Client: The target is a DUF968 domain-containing protein.

Target sequence: MKKSPLLRKTPMARGTSTLKRTAFARSSTPKPRRTGPPKVRDTPRPRIVPTALAREHMGRVAALGCIVCINLRHGVTPAEVHHARCYAGGGQRSSDFHTIPLCPLHHRLGGAGVALHAGRQSFARNFGAEAELLLQVLRMLGFAIFPDQLARPDLGALLYPHKAAA

Starting binder: QLDGALAAVELSPPALDELLRSFHAAQRATMEEGRTVSFRLRLPARDGRILVFDATFEPDPARARRRPAAPYDPVRITLRGREEQ

The predicted pose of the binder on its target:
Amino acid sequence: MKKSPLLRKTPMARGTSTLKRTAFARSSTPKPRRTGPPKVRDTPRPRIVPTALAREHMGRVAALGCIVCINLRHGVTPAEVHHARCYAGGGQRSSDFHTIPLCPLHHRLGGAGVALHAGRQSFARNFGAEAELLLQVLRMLGFAIFPDQLARPDLGALLYPHKAAA
Amino acid sequence: QLDGALAAVELSPPALDELLRSFHAAQRATMEEGRTVSFRLRLPARDGRILVFDATFEPDPARARRRPAAPYDPVRITLRGREEQ
């Protein structure tokens, strides 16, 4: 008739106190539906972009080569990724989308007037401010971006609007 | 002796061009051929002083293993500058 393995006593070996993870069943969020037009005065939330996208973006930035060497007409040189500090607020570092490509000489190893890390003012005097270089980099990557958008902490969502919703 | 503190002394434009060419040629040679490259350059600053730059470019395969997505081959670079005399 029946195989009746079901009658074997599987002890309730789950005596381990794994708590009521059932509360995590993603269950309690009803799907309220709004039928009227919503009021459009909500403060926009910062949108989150996937971490893999940020890494891909930084790879595209580095692949341009050192932006200073390009501007000096020295050709494409191997570059490191530098996070532009002009957009870091309150001790926070800038996002992975606030990045410019610099060769090791212009990034950290040169002296003042050559390396950014050796003196931001002398670097900017000789090669341009970080904001100007960032705008140039983003435009070279094909983004239509305006200067007043560069300070936004959600720059990644502006650059990749179809990838930021998740 | 002004090690990385050549910060106050700027190279003349032709001297900067020479430094950039030598630097990137050595970097590429180390990245592509896996050999250590060193050079010394004597370059004029804008104010007429002569600056001496010593550079060494070494392969760093351990760095490659730590940063496999790096946009360049790992190279350990030392660059020091000083005023001549």

Consultant: All structures and outcomes here are computed predictions, not measurements.

Client: The first trial puts alanine in place of the binder's Leu20 and serine in place of Phe23. Is binding preserved, improved or reduced?

Consultant: Greatly reduced, by prediction. On the binder's second helix, Leu20 rests against target His74, Leu105 and His106, and Phe23 against target Pro104, Leu105 and Leu109. The variant has no reliable placement, plausibly because both swaps remove hydrophobic bulk.

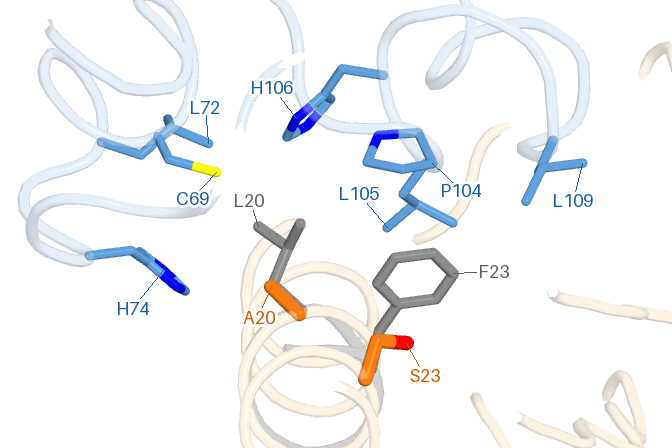
Alanine and serine replacing Leu20 and Phe23, overlaid on the earlier pose near target His74, Leu105 and Leu109, with old side chains gray, new ones orange and target residues blue. Here and below, any dashes link polar atoms that lie close in one sampled model; some don't hold up in repeat predictions, and the text doesn't count them.

Client: What do glutamate in place of His24 and methionine in place of Ile77 do to binding?

Consultant: They sharply weaken predicted binding. His24 originally meets target Thr77 and Cys103, while Ile77, on the binder's third strand, meets target Pro104 and Leu109. No convincing complex emerges, and either swap could be responsible.

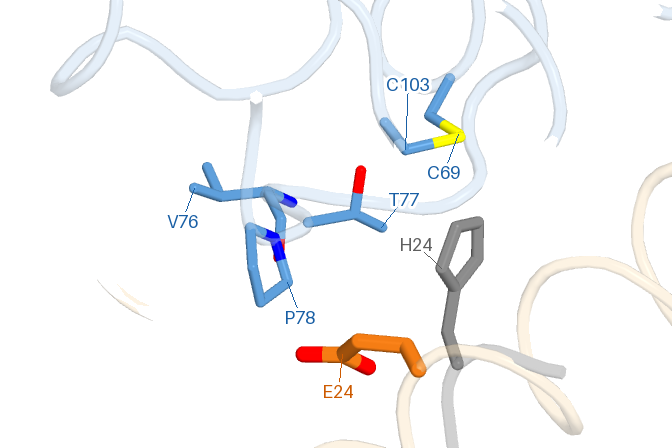
Glutamate replacing His24, overlaid on the earlier pose near target Thr77 and Cys103.

Client: Would ordering tyrosine in place of His24 and methionine in place of Arg28 give me a better binder?

Consultant: No, a far worse one is predicted, with no dependable pose. Methionine cannot reproduce Arg28's side-chain hydrogen bond to the backbone of target Val76, and tyrosine may crowd histidine's spot, but their effects are inseparable here.

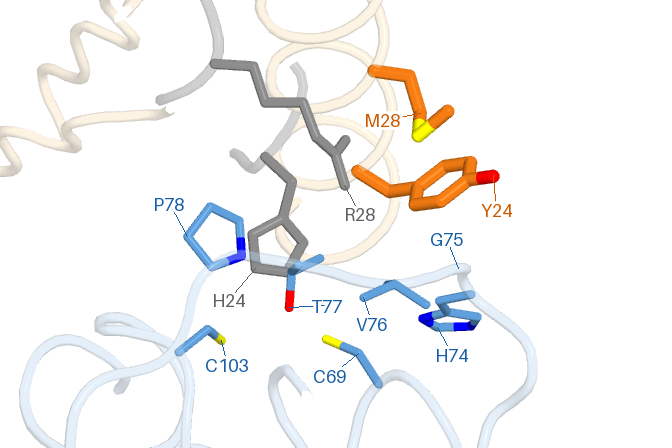
Tyrosine and methionine replacing His24 and Arg28, near target Val76, Thr77 and Cys103.

Client: Is alanine in place of Arg63, with tryptophan in place of Tyr72, a gain, a loss or neutral?

Consultant: A large predicted gain, and this becomes the working design. Tyr72, in a binder loop, only grazes the target. Tryptophan spreads its larger ring across target Ala62, Ala63, Val76, Thr77 and Pro78, and hydrogen-bonds to Ala62's backbone. Alanine, in the third helix, removes a positive charge near target Arg108. Better burial and less repulsion could both contribute, although the binder shifts and its Phe23 loses target Pro104 and Leu109.

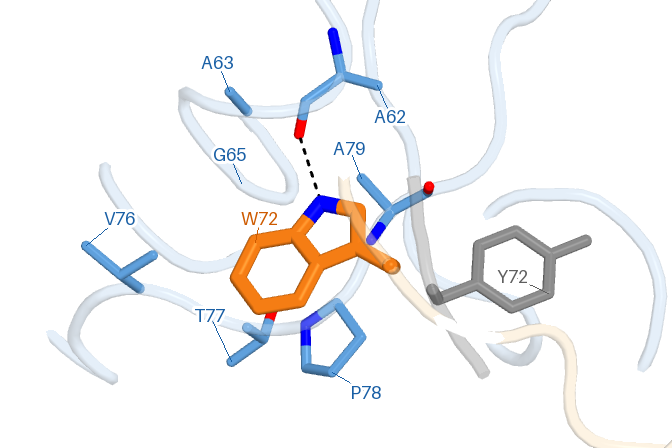
Tryptophan replacing Tyr72, near target Ala62, Ala63, Val76 and Pro78.

Client: Assume aspartate in place of Gly4 and phenylalanine in place of Leu20. Is binding predicted to drop?

Consultant: Yes, steeply. Position 4, in the first helix, loses its faint contact. Phenylalanine trades target His106 for Cys69, the pose moves, and binder Asp17 loses its hydrogen bond to target His74. The ring may be too bulky, though aspartate could also matter.

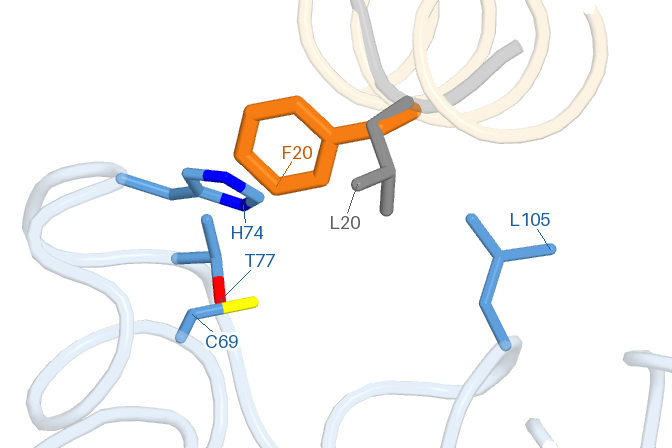
Phenylalanine replacing Leu20 in the new pose, near target Cys69, His74 and Leu105.

Client: Is alanine in place of Val9 an improvement or a regression?

Consultant: A predicted improvement, so it joins the working design. Valine, in the first helix, has no stable contact, while alanine brushes target Gly110, Ala112 and Val114. Binder Phe23 regains target Pro104 and Leu109, suggesting that the smaller side chain lets the binder settle better.

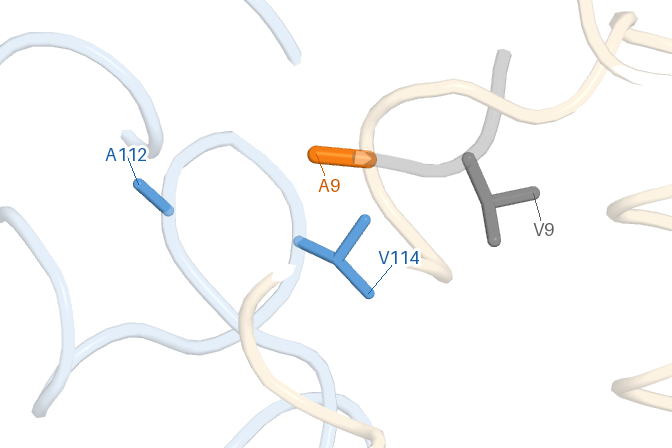
Alanine replacing Val9 in the new pose, near target Ala112 and Val114.

Client: Is binding preserved, improved or reduced with glutamine in place of Leu16?

Consultant: Preserved in the prediction, and the swap is not kept. This second-helix leucine now only skims target Val114, so losing that contact probably costs little.

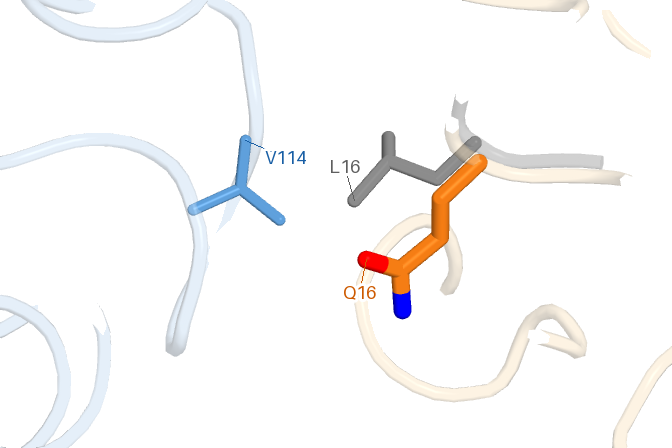
Glutamine replacing Leu16, near target Val114.

Client: What does serine in place of Ala5 do?

Consultant: It weakens predicted binding. Ala5, in the first helix, forms backbone-to-backbone hydrogen bonds with target Leu109 and Gly111. With serine, the binder sits differently and those bonds give way to a glancing contact with target Ala112. Such a close approach may not accommodate the added hydroxyl.

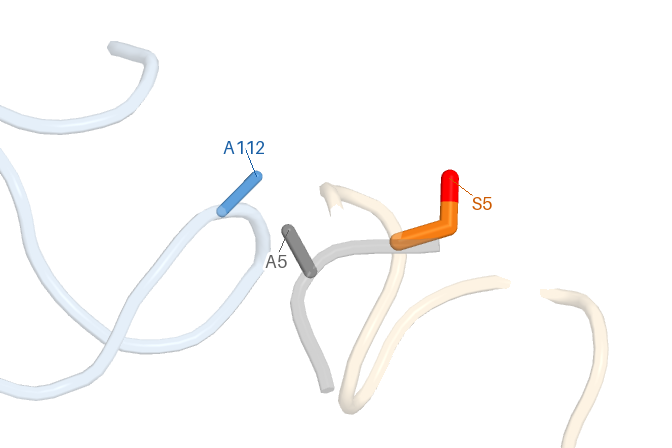
Serine replacing Ala5 in the new pose, near target Ala112.

Client: Would leucine in place of Phe23 give me a better binder?

Consultant: No, a worse one is expected. Phenylalanine spans target Pro104, Leu105 and Leu109, whereas leucine, in a different pose, reaches only Leu105. Hydrophobic character alone seems insufficient without the ring's breadth.

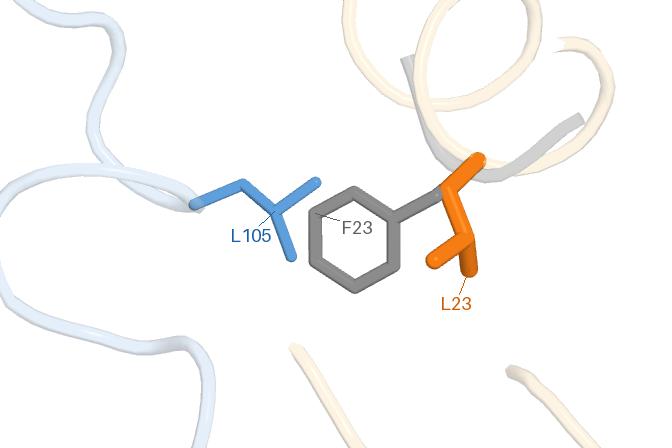
Leucine replacing Phe23 in the new pose, near target Leu105.

Client: Label proline in place of Phe23 as gain, loss or neutral.

Consultant: A large predicted loss, with no trustworthy placement. Proline also lacks the aromatic ring, and it cannot donate a backbone hydrogen bond, so it probably distorts the second helix too.

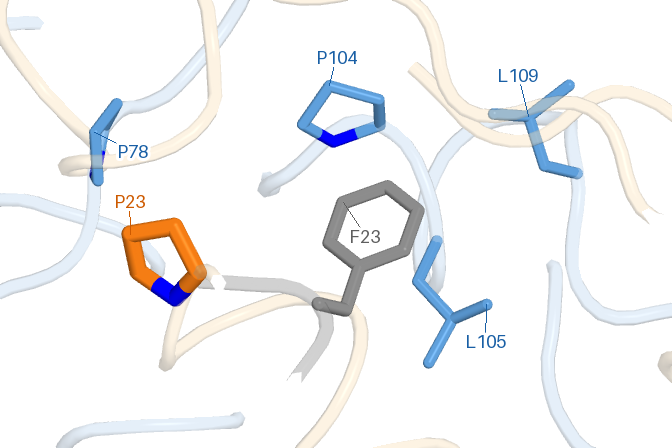
Proline replacing Phe23, overlaid on the earlier pose near target Pro104, Leu105 and Leu109.

Client: With isoleucine in place of Arg28, is binding predicted to drop?

Consultant: No, it is predicted to stay level, and arginine stays. Isoleucine loses the hydrogen bond to target Val76 but still leans on Pro78, while binder Leu20 picks up target Cys69. That bond appears dispensable here.

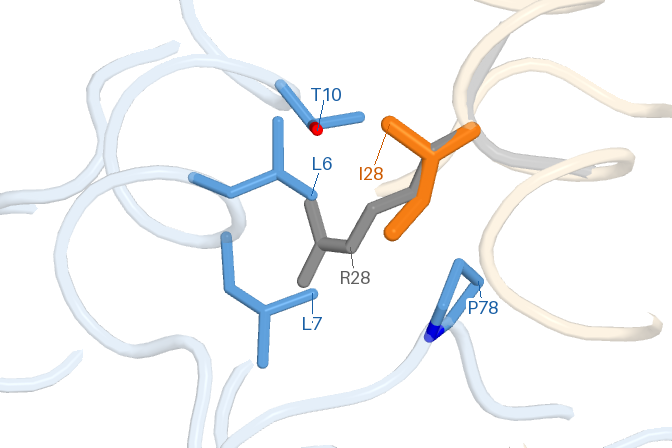
Isoleucine replacing Arg28 in the new pose, near target Leu6, Leu7, Thr10 and Pro78.

Client: Is serine in place of Asp17, with tryptophan in place of Pro71, an improvement or a regression?

Consultant: A large predicted regression. Serine loses aspartate's hydrogen bond to target His74, which binder Arg21 also leaves as the pose shifts. Pro71, in the binder's loop, nestles against target Gly59, Ala62 and Ala63, whereas tryptophan meets Met58, Gly59 and Val81. Either disturbance could account for the loss.

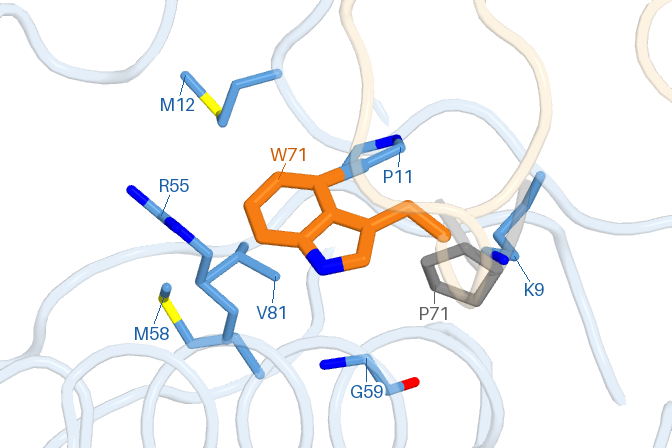
Tryptophan replacing Pro71 in the new pose, near target Met58, Gly59 and Val81.

Client: Does valine in place of Pro71 preserve, improve or reduce binding?

Consultant: It reduces modelled binding. Valine keeps target Gly59 and Ala63 but loses Ala62, and binder Arg21 again leaves target His74. Proline's compact, rigid ring may shape the loop to fit these small residues.

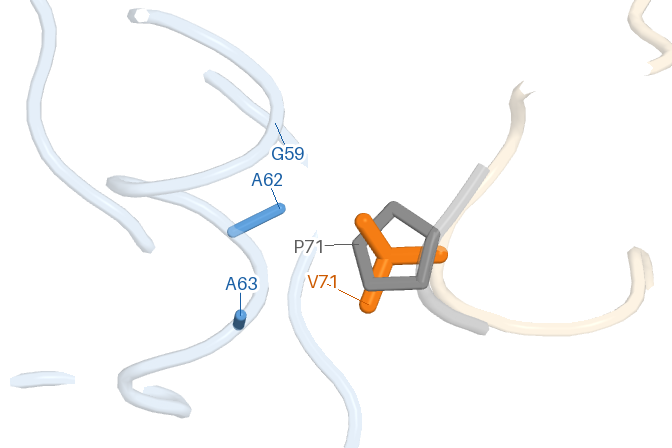
Valine replacing Pro71, near target Gly59, Ala62 and Ala63.

Client: What does methionine in place of Leu20 do?

Consultant: Nothing notable; predicted binding holds steady, and leucine stays. Methionine keeps target His74 and His106 while exchanging target Leu105 for Leu72. A flexible hydrophobic chain of similar size apparently serves equally well.

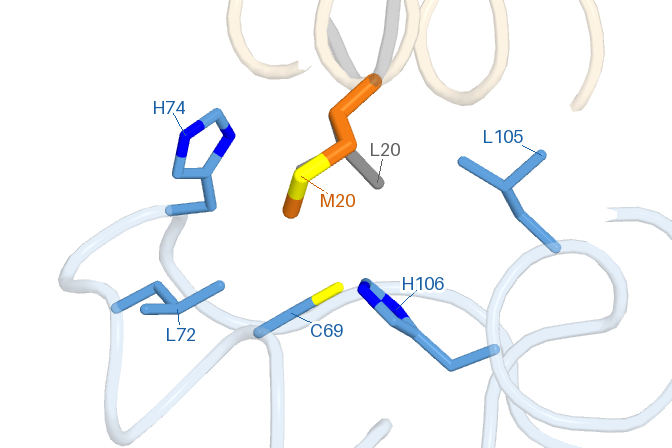
Methionine replacing Leu20, near target Leu72, His74 and His106.

Client: Would ordering serine in place of Ala5 and leucine in place of Arg21 give me a better binder?

Consultant: No, a worse one, by prediction. The backbone bonds to target Leu109 and Gly111 vanish again. On the second helix, leucine loses arginine's contact with target His74, and binder Asp17 no longer nestles against it. Serine alone already fares worse, so leucine's share is unclear.

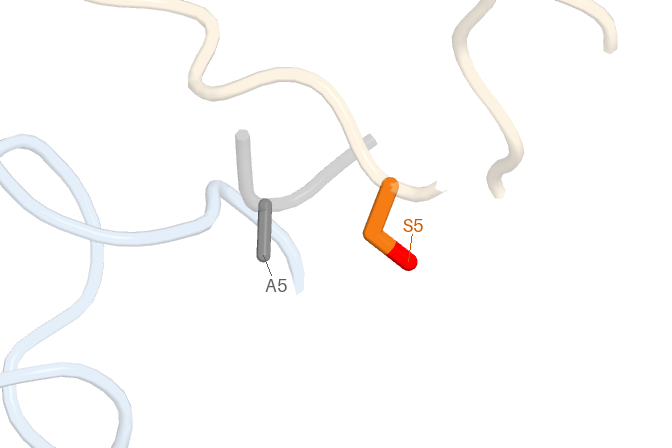
Serine replacing Ala5 in the new pose, with no target residue close enough to draw.

Client: Is lysine in place of His24, with phenylalanine in place of Trp72, a gain, a loss or neutral?

Consultant: A large predicted loss, with no credible complex. Phenylalanine lacks tryptophan's reach and ring NH, a likely donor to target Ala62, while lysine puts a flexible, charged chain where histidine meets target Thr77 and Cys103. This trial cannot separate the two.

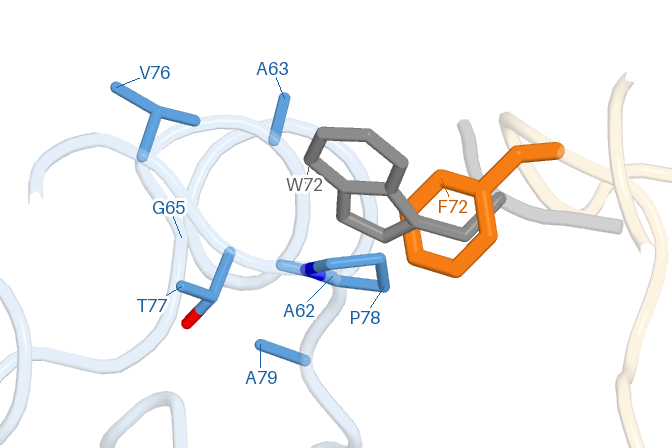
Phenylalanine replacing Trp72, overlaid on the earlier pose near target Ala62, Val76 and Pro78.

Client: Which design comes out best?

Consultant: The one with alanine in place of both Val9 and Arg63, and tryptophan in place of Tyr72. It is predicted to bind far better than the start, with a confidently modelled interface.

Final binder: QLDGALAAAELSPPALDELLRSFHAAQRATMEEGRTVSFRLRLPARDGRILVFDATFEPDPAAARRRPAAPWDPVRITLRGREEQ

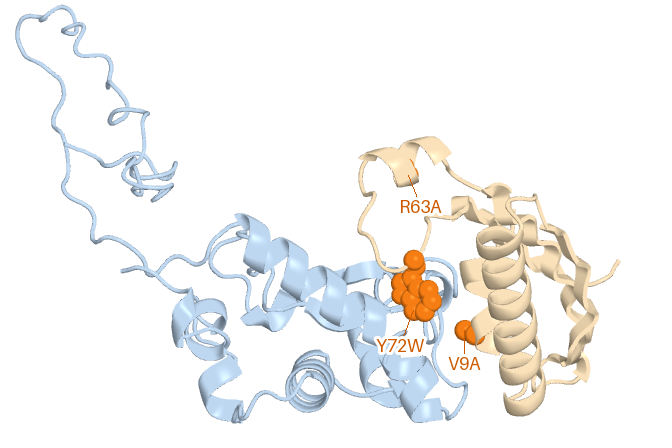
The final complex, target pale blue and binder pale orange, with the changed side chains as orange spheres.

Client: What does this target want from a binder?

Consultant: The predictions favor a helix carrying leucine or methionine at 20, against target His74 and His106, and phenylalanine at 23, across target Pro104, Leu105 and Leu109. Around them, binder Asp17 and Arg21 meet target His74, binder Gln27 and Met31 cover target Pro78, and binder Ile77 and Leu79 touch target Leu109. Binder His24 looks worth keeping, though it is never swapped alone.

In the binder's loop, they favor proline at 71 and tryptophan at 72 against target Ala62 and Ala63, along with an uncharged residue at 63, whose benefit is not separated from tryptophan's. In the first helix, they favor small alanines at 5 and 9. Positions 16 and 28 show some latitude.

They argue against leucine or proline at 23, serine at 5 and valine at 71. Paired swaps also caution, less certainly, against alanine or phenylalanine at 20, a charge or tyrosine at 24, a bulky residue at 71 and a smaller ring at 72.